Binding phosphohistidine phosphatase with a minibinder

The surface that this binder covers on phosphohistidine phosphatase is made largely of loops rich in arginine, lysine and histidine, with an exposed tryptophan and an adjoining stretch of helix. The binder is a helical protein of 81 residues. All structures and binding effects here are model predictions, and experiments might show something different.

Target sequence: MTQQRRLIVLRHAKADWPDVPDELRPLAERGRADAAAAGRWLAAHGLVPDRVLCSTAVRTRQTWELAEPALGGAPELVLEPRAYKGEVDELIGLVRALPPMVRTAMLVGHRPEVQELVLALAGERESEPLERLREKFATAGIAVLDVPGEWSQLVPGSVELTEYAVPRG

Starting binder sequence: SQEERDARLYRRLLRLTEAAIDEARAAMAAGDGARTDELSDALSEYYIQIVRLINRARANGRSYDETLARELFRRQRQFTV

Predicted starting complex, target first:
């Protein structure tokens, strides 16, 4: 029986502009509502990660913190510096390094890197969700990918994008 | 032809990217966070289009000169959103 794995890619919700370094920018009020809505959407679709890779930026951490309560679980959160301003090849490497026991992983990151990641993994397989995501990966947007094998054997172009949603609170 | 249109779009996107980087840096220095985010989103949009053009050319056995693109991508990474 082939084991099915899922990768959820979440772009952080809308951030605010206080006078702080970029990594420390918090969510705006609207972004906080949207982050909570993202959590409710994930729960409603049975998309509860058992591992969360999160950029070290405050806005990505806050997005996860506000989404998590609706999910009812306690997934292991890993703060990953390479998901903050990292290149797409670094993000692919992070996903490939996920432990074999992880069945549903989430990556919380930034545009354009997470948009490029999803496009690279999905390849040329046209679909309505892919067309929408190619146009824009919105703040608090969620991409759901079906990974056909082991994380360590991840092949760009071989992954199916099954959903792209932009829940709003 | 599509190839000619793609090549013109590639060059235009590079110019738009360079200009947006300069303007985003100025907006950041002026403390204009809203303008910085607006320009950062535009930079992301240009980036995705440039990568798509590069990939399409490669799929058809062609390539652009990517020297400027790689330099601009390095510079714009500070504006990740």

What does D37E, in the binder's second helix, do to the starting design? Predicted affinity is far lower. Asp37 lies against the target's Trp17, hydrogen-bonds to it and forms a salt bridge with the target's Arg25. With glutamate, no reliable binding arrangement emerges. The charge is the same, so the added length is the likely problem.

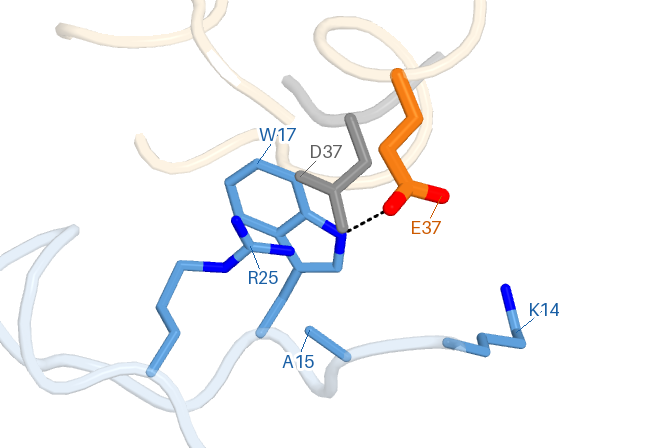
D37E, with the old side chain in gray, the new one in orange, and target residues Lys14, Ala15, Trp17 and Arg25 in blue. The close-ups each come from a single predicted structure, whose polar contacts are dashed; only those that persist from model to model count as bonds in the text.

How does R77I, in the third helix, fare? It is predicted to destabilize the complex greatly. The binder's Arg77 rests against the target's Lys85 and Glu87, pairing its charge with the latter. Isoleucine is short, branched and uncharged, so losing the salt bridge is a plausible cause, though this candidate cannot be placed with confidence.

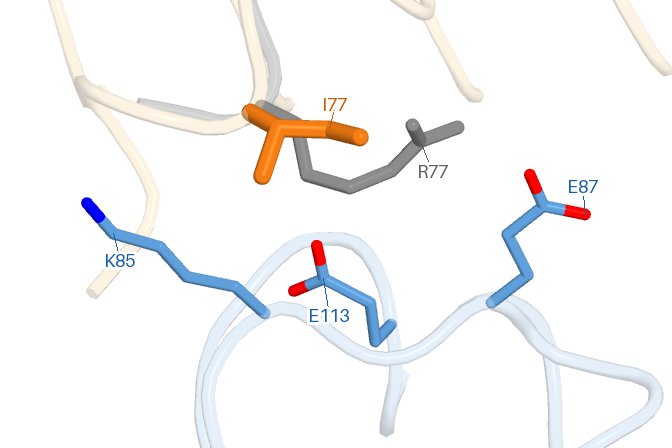
R77I laid onto the earlier design's pose, beside target residues Lys85, Glu87 and Glu113.

And if R77E reverses the charge there? Predicted affinity is again far below that of the starting design, and the bound position is uncertain. Glutamate would face the target's Glu87 with a like charge. Both substitutions suggest that this position prefers a long, positive side chain.

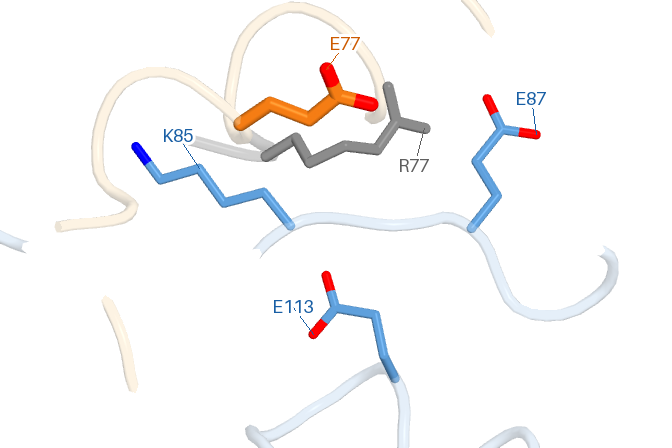
R77E laid onto the earlier design's pose, with target residues Lys85, Glu87 and Glu113.

What happens when A34G removes a methyl group from the second helix? A large destabilization is predicted. The binder's Ala34 touches the target's Trp17, whereas the glycine candidate has no dependable bound structure. Glycine may both forfeit that contact and loosen the helix, and the starting design remains the best design so far.

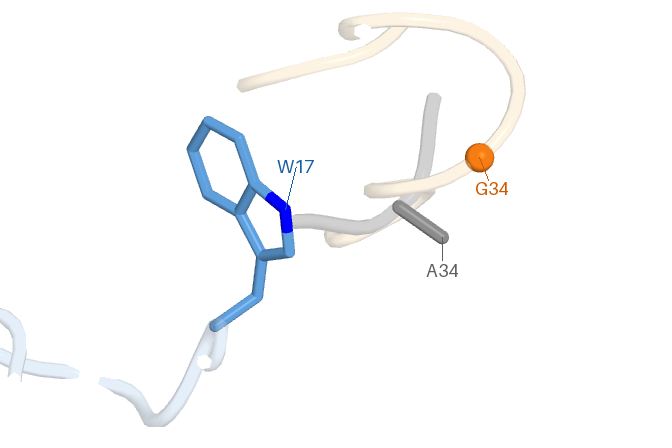
A34G next to the target's Trp17.

What about R52E, a charge reversal in the second helix? This substitution is predicted to stabilize the complex. The binder's Arg52 lies against the target's Arg134, bringing positive charges together. Glu52 keeps the contact and forms a salt bridge, so the gain probably comes from turning repulsion into attraction. R52E is carried forward.

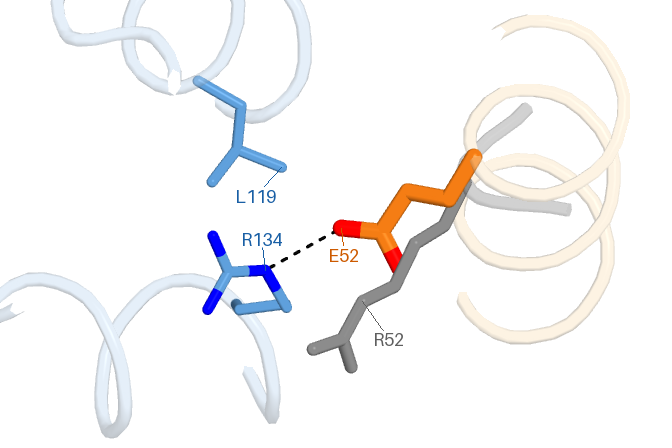
R52E with target residues Leu119 and Arg134.

With Glu52 in place, what does Y47F do? Predicted affinity falls sharply. Tyr47, in the binder's second helix, sits against the target's Pro112 and Glu116 and hydrogen-bonds to that glutamate. Phenylalanine keeps the ring but lacks the hydroxyl, and its candidate finds no convincing placement. The hydrogen bond therefore seems important, and tyrosine stays.

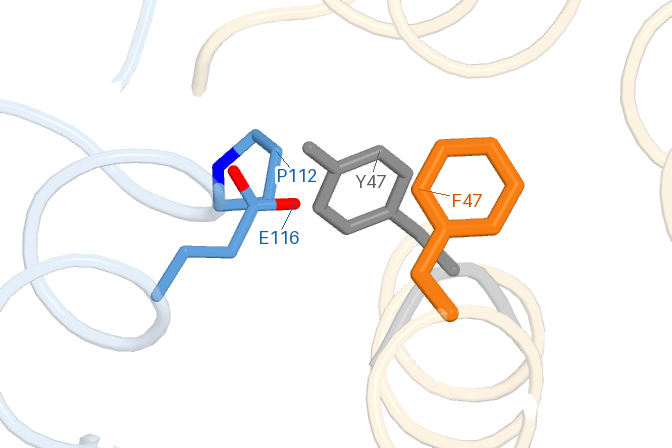
Y47F beside the target's Pro112 and Glu116.

How does the complex respond to Q78E in the third helix? Predicted affinity is about the same. Glutamine and glutamate alike only graze the target's Lys85, which may be why the new charge matters little. The binder's Thr80 gains contact with Lys85 and a hydrogen bond to the backbone of the target's Arg111, without evident benefit. The substitution is not kept.

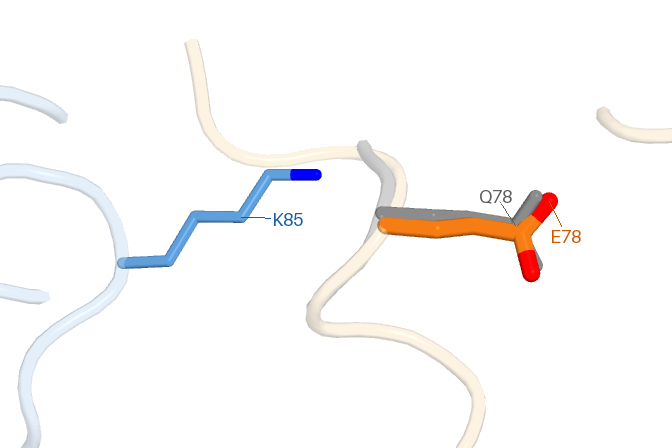
Q78E near the target's Lys85.

What comes of T80S, in the loop that ends the binder? It is predicted to destabilize the complex severely. Serine, like threonine, hydrogen-bonds to the target's Glu113 and, through its backbone, to the target's Arg59. What disappears is the contact with the target's His110. Threonine's methyl group may supply useful bulk or steady the loop, since the hydrogen bonds alone appear insufficient.

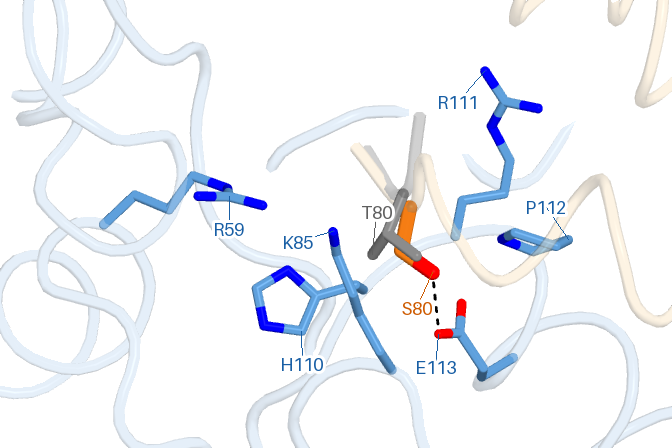
T80S among target residues including Arg59, His110 and Glu113.

Where does S44M, in the second helix, lead? To a much lower predicted affinity. The binder's Ser44 fits against the target's Arg111 and Pro112, but methionine meets the target's Gln115 instead, and the binder shifts. New contacts form, including a salt bridge from the binder's Asp41 to the target's Lys136, while the binder's Gly33 and Asp37 let go of the target's Trp17. The space seems too tight for a long side chain.

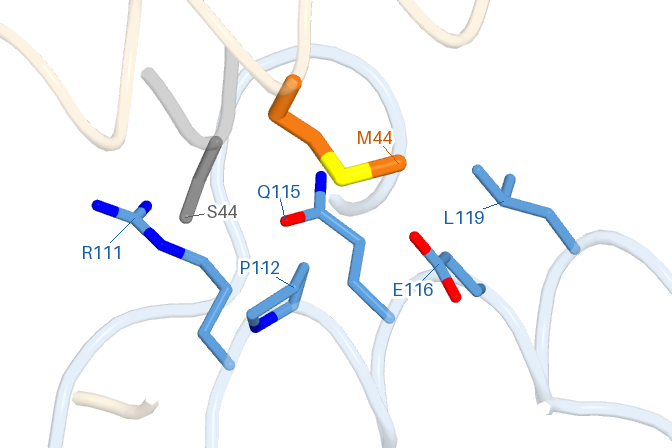
S44M with target residues Arg111, Pro112, Gln115, Glu116 and Leu119.

What is the effect of T36L, earlier in the same helix? Predicted affinity is higher. Both side chains touch the target's Trp17, but leucine offers a larger nonpolar surface, which probably suits the aromatic ring. Elsewhere, the binder's Asp41, Val51 and Arg77 gain interactions with the target's Lys136, Glu116 and Lys85, respectively. The binder's Gly33 loses its hydrogen bond to Trp17, and its Asp37 and Ser44 lose their packing against Trp17 and the target's Pro112. The benefit may thus reflect a wider adjustment. T36L joins R52E in the best design so far.

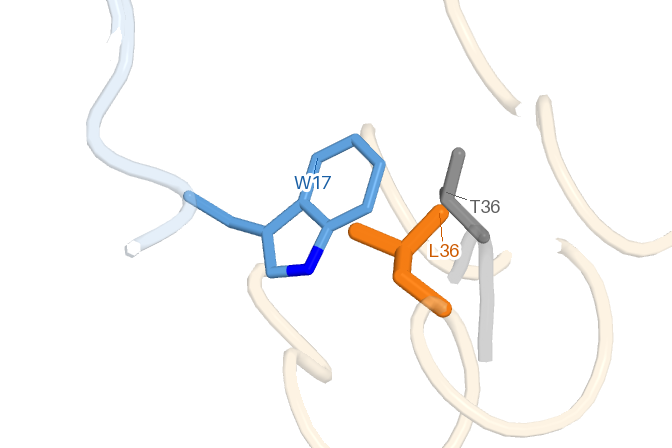
T36L beside the target's Trp17.

How does Y47M compare with that design? The prediction is a far less stable complex, with no trustworthy bound arrangement. Methionine has neither the ring that tyrosine lays against the target's Pro112 and Glu116 nor the hydroxyl for bonding to Glu116. Together with Y47F, this suggests that hydrophobic bulk is not enough here.

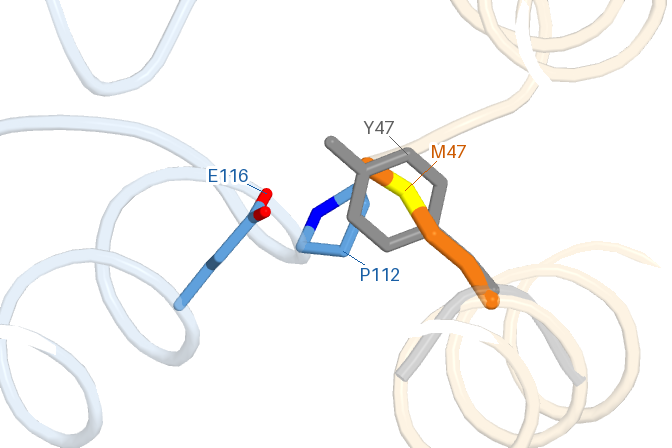
Y47M with target residues Pro112 and Glu116.

And I48Q, at the neighboring position? Predicted affinity drops steeply. The binder's Ile48 nestles among Pro112, Gln115, Glu116 and Leu119 on a target helix. Where glutamine would sit is unresolved, but its polar amide is presumably a poor match for the proline and leucine. Isoleucine is retained.

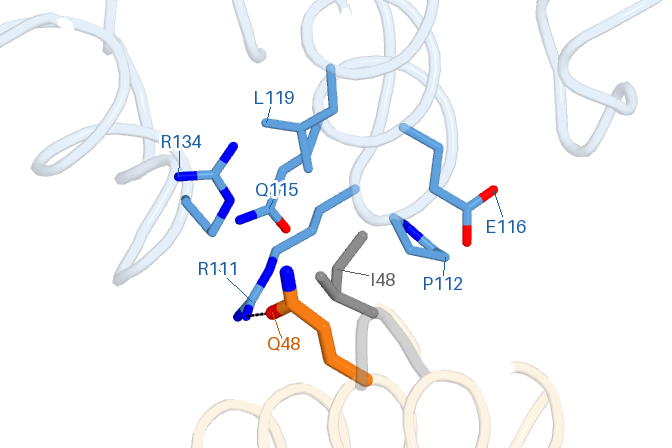
I48Q among target residues including Pro112, Gln115, Glu116 and Leu119.

What does V81G do at the binder's C-terminus? It is predicted to stabilize the complex. In the best design so far, Val81 leans on the target's Arg59 and Lys85. Gly81 instead uses its backbone to hydrogen-bond with the target's Arg11, His12 and the backbone of Arg111, and the binder's Ser44 regains contact with the target's Pro112. Valine bonds to Arg11 and Arg111 in the starting design too, so glycine may simply make this polar site easier to reach. V81G is kept alongside T36L and R52E.

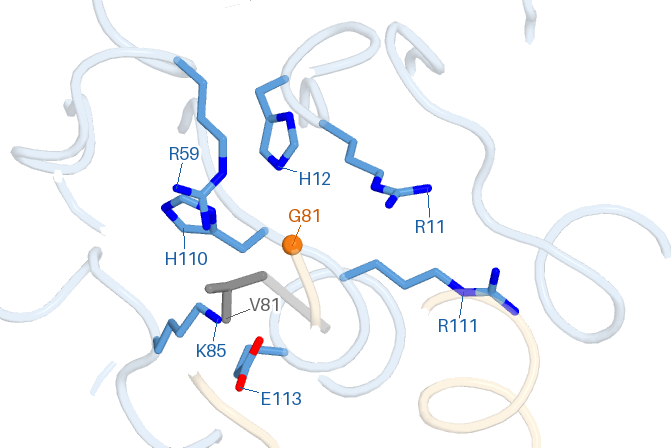
V81G with target residues including Arg11, His12, Arg59, Lys85 and Arg111.

Next to that glycine, how does T80E fare? Predicted affinity is essentially unchanged. Here the binder's Thr80 hydrogen-bonds to the target's Arg59 and Lys85 and touches its Pro112. Glu80 forms salt bridges with the target's Arg11 and Arg59 and hydrogen bonds with its His12, His110, Arg25 and Arg111. The binder's Arg77 gains a salt bridge to the target's Glu113 but loses its backbone bond to Lys85, and the binder's Ser44 and Ile48 part from Pro112. These losses, and the cost of stripping water from a charge, may offset the gains. Threonine stays.

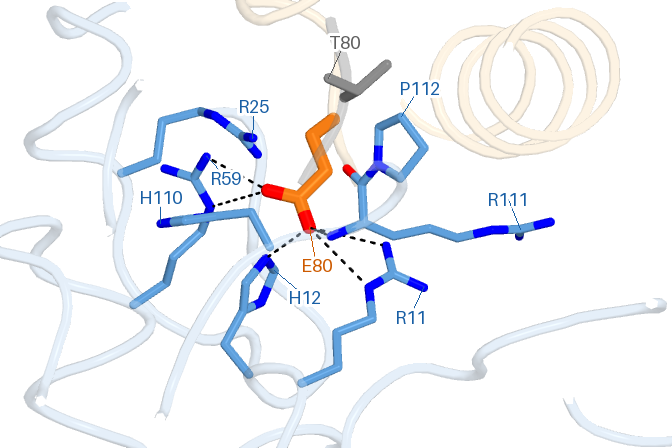
T80E among target residues including Arg11, His12, Arg25, Arg59 and His110.

What follows from S40I in the second helix? It is predicted to destabilize the complex strongly. The binder's Ser40 only brushes the target's Trp17, and the isoleucine candidate has no reliable placement, so the contacts do not explain the loss. Crowding by the branched side chain is one possibility.

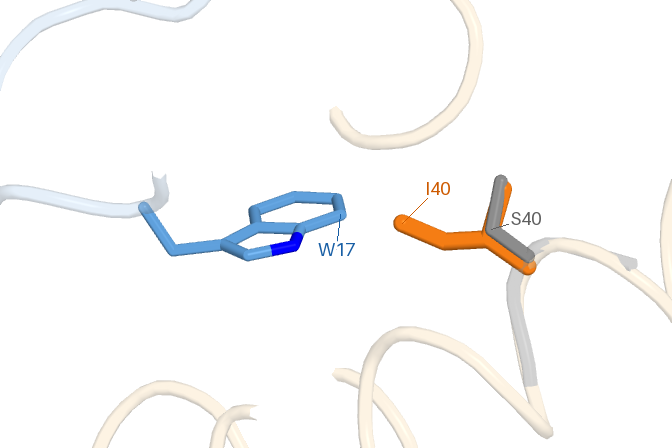
S40I laid onto the earlier design's pose, near the target's Trp17.

The best design overall carries T36L, R52E and V81G. Its interface is confidently modelled, and its predicted affinity is far higher than that of the starting design.

Final binder sequence: SQEERDARLYRRLLRLTEAAIDEARAAMAAGDGARLDELSDALSEYYIQIVELINRARANGRSYDETLARELFRRQRQFTG

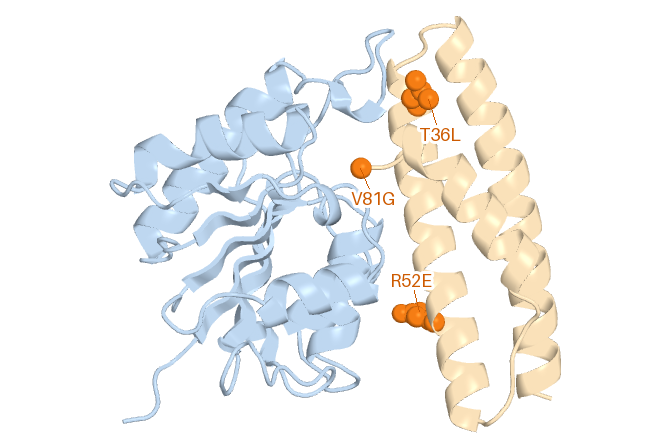
The whole final complex, with the target in pale blue, the binder in pale orange and the side chains that differ from the start as orange spheres.

What, then, does this target want from a binder? The predictions favor an interface carried by the second helix and the C-terminal end. Around the target's Trp17, they favor a nonpolar Leu36, a short acidic Asp37, and alanine over glycine at binder position 34. Against the target helix running from Pro112 to Leu119, they favor the binder's Tyr47, with its hydroxyl, and a hydrophobic Ile48. The target's Arg134 is best met by an acid at binder position 52, while the binder's Asp41, never varied, pairs with the target's Arg111 and Lys136.

Toward the binder's end, the predictions favor arginine at 77, threonine at 80 (or, about equally, glutamate when glycine follows), and a glycine at 81 whose backbone reaches the target's Arg11, His12 and Arg111. They weigh against bulky replacements for the binder's small Ser40 and Ser44, against trimming position 80 to serine, and against placing a positive charge opposite the target's Arg134.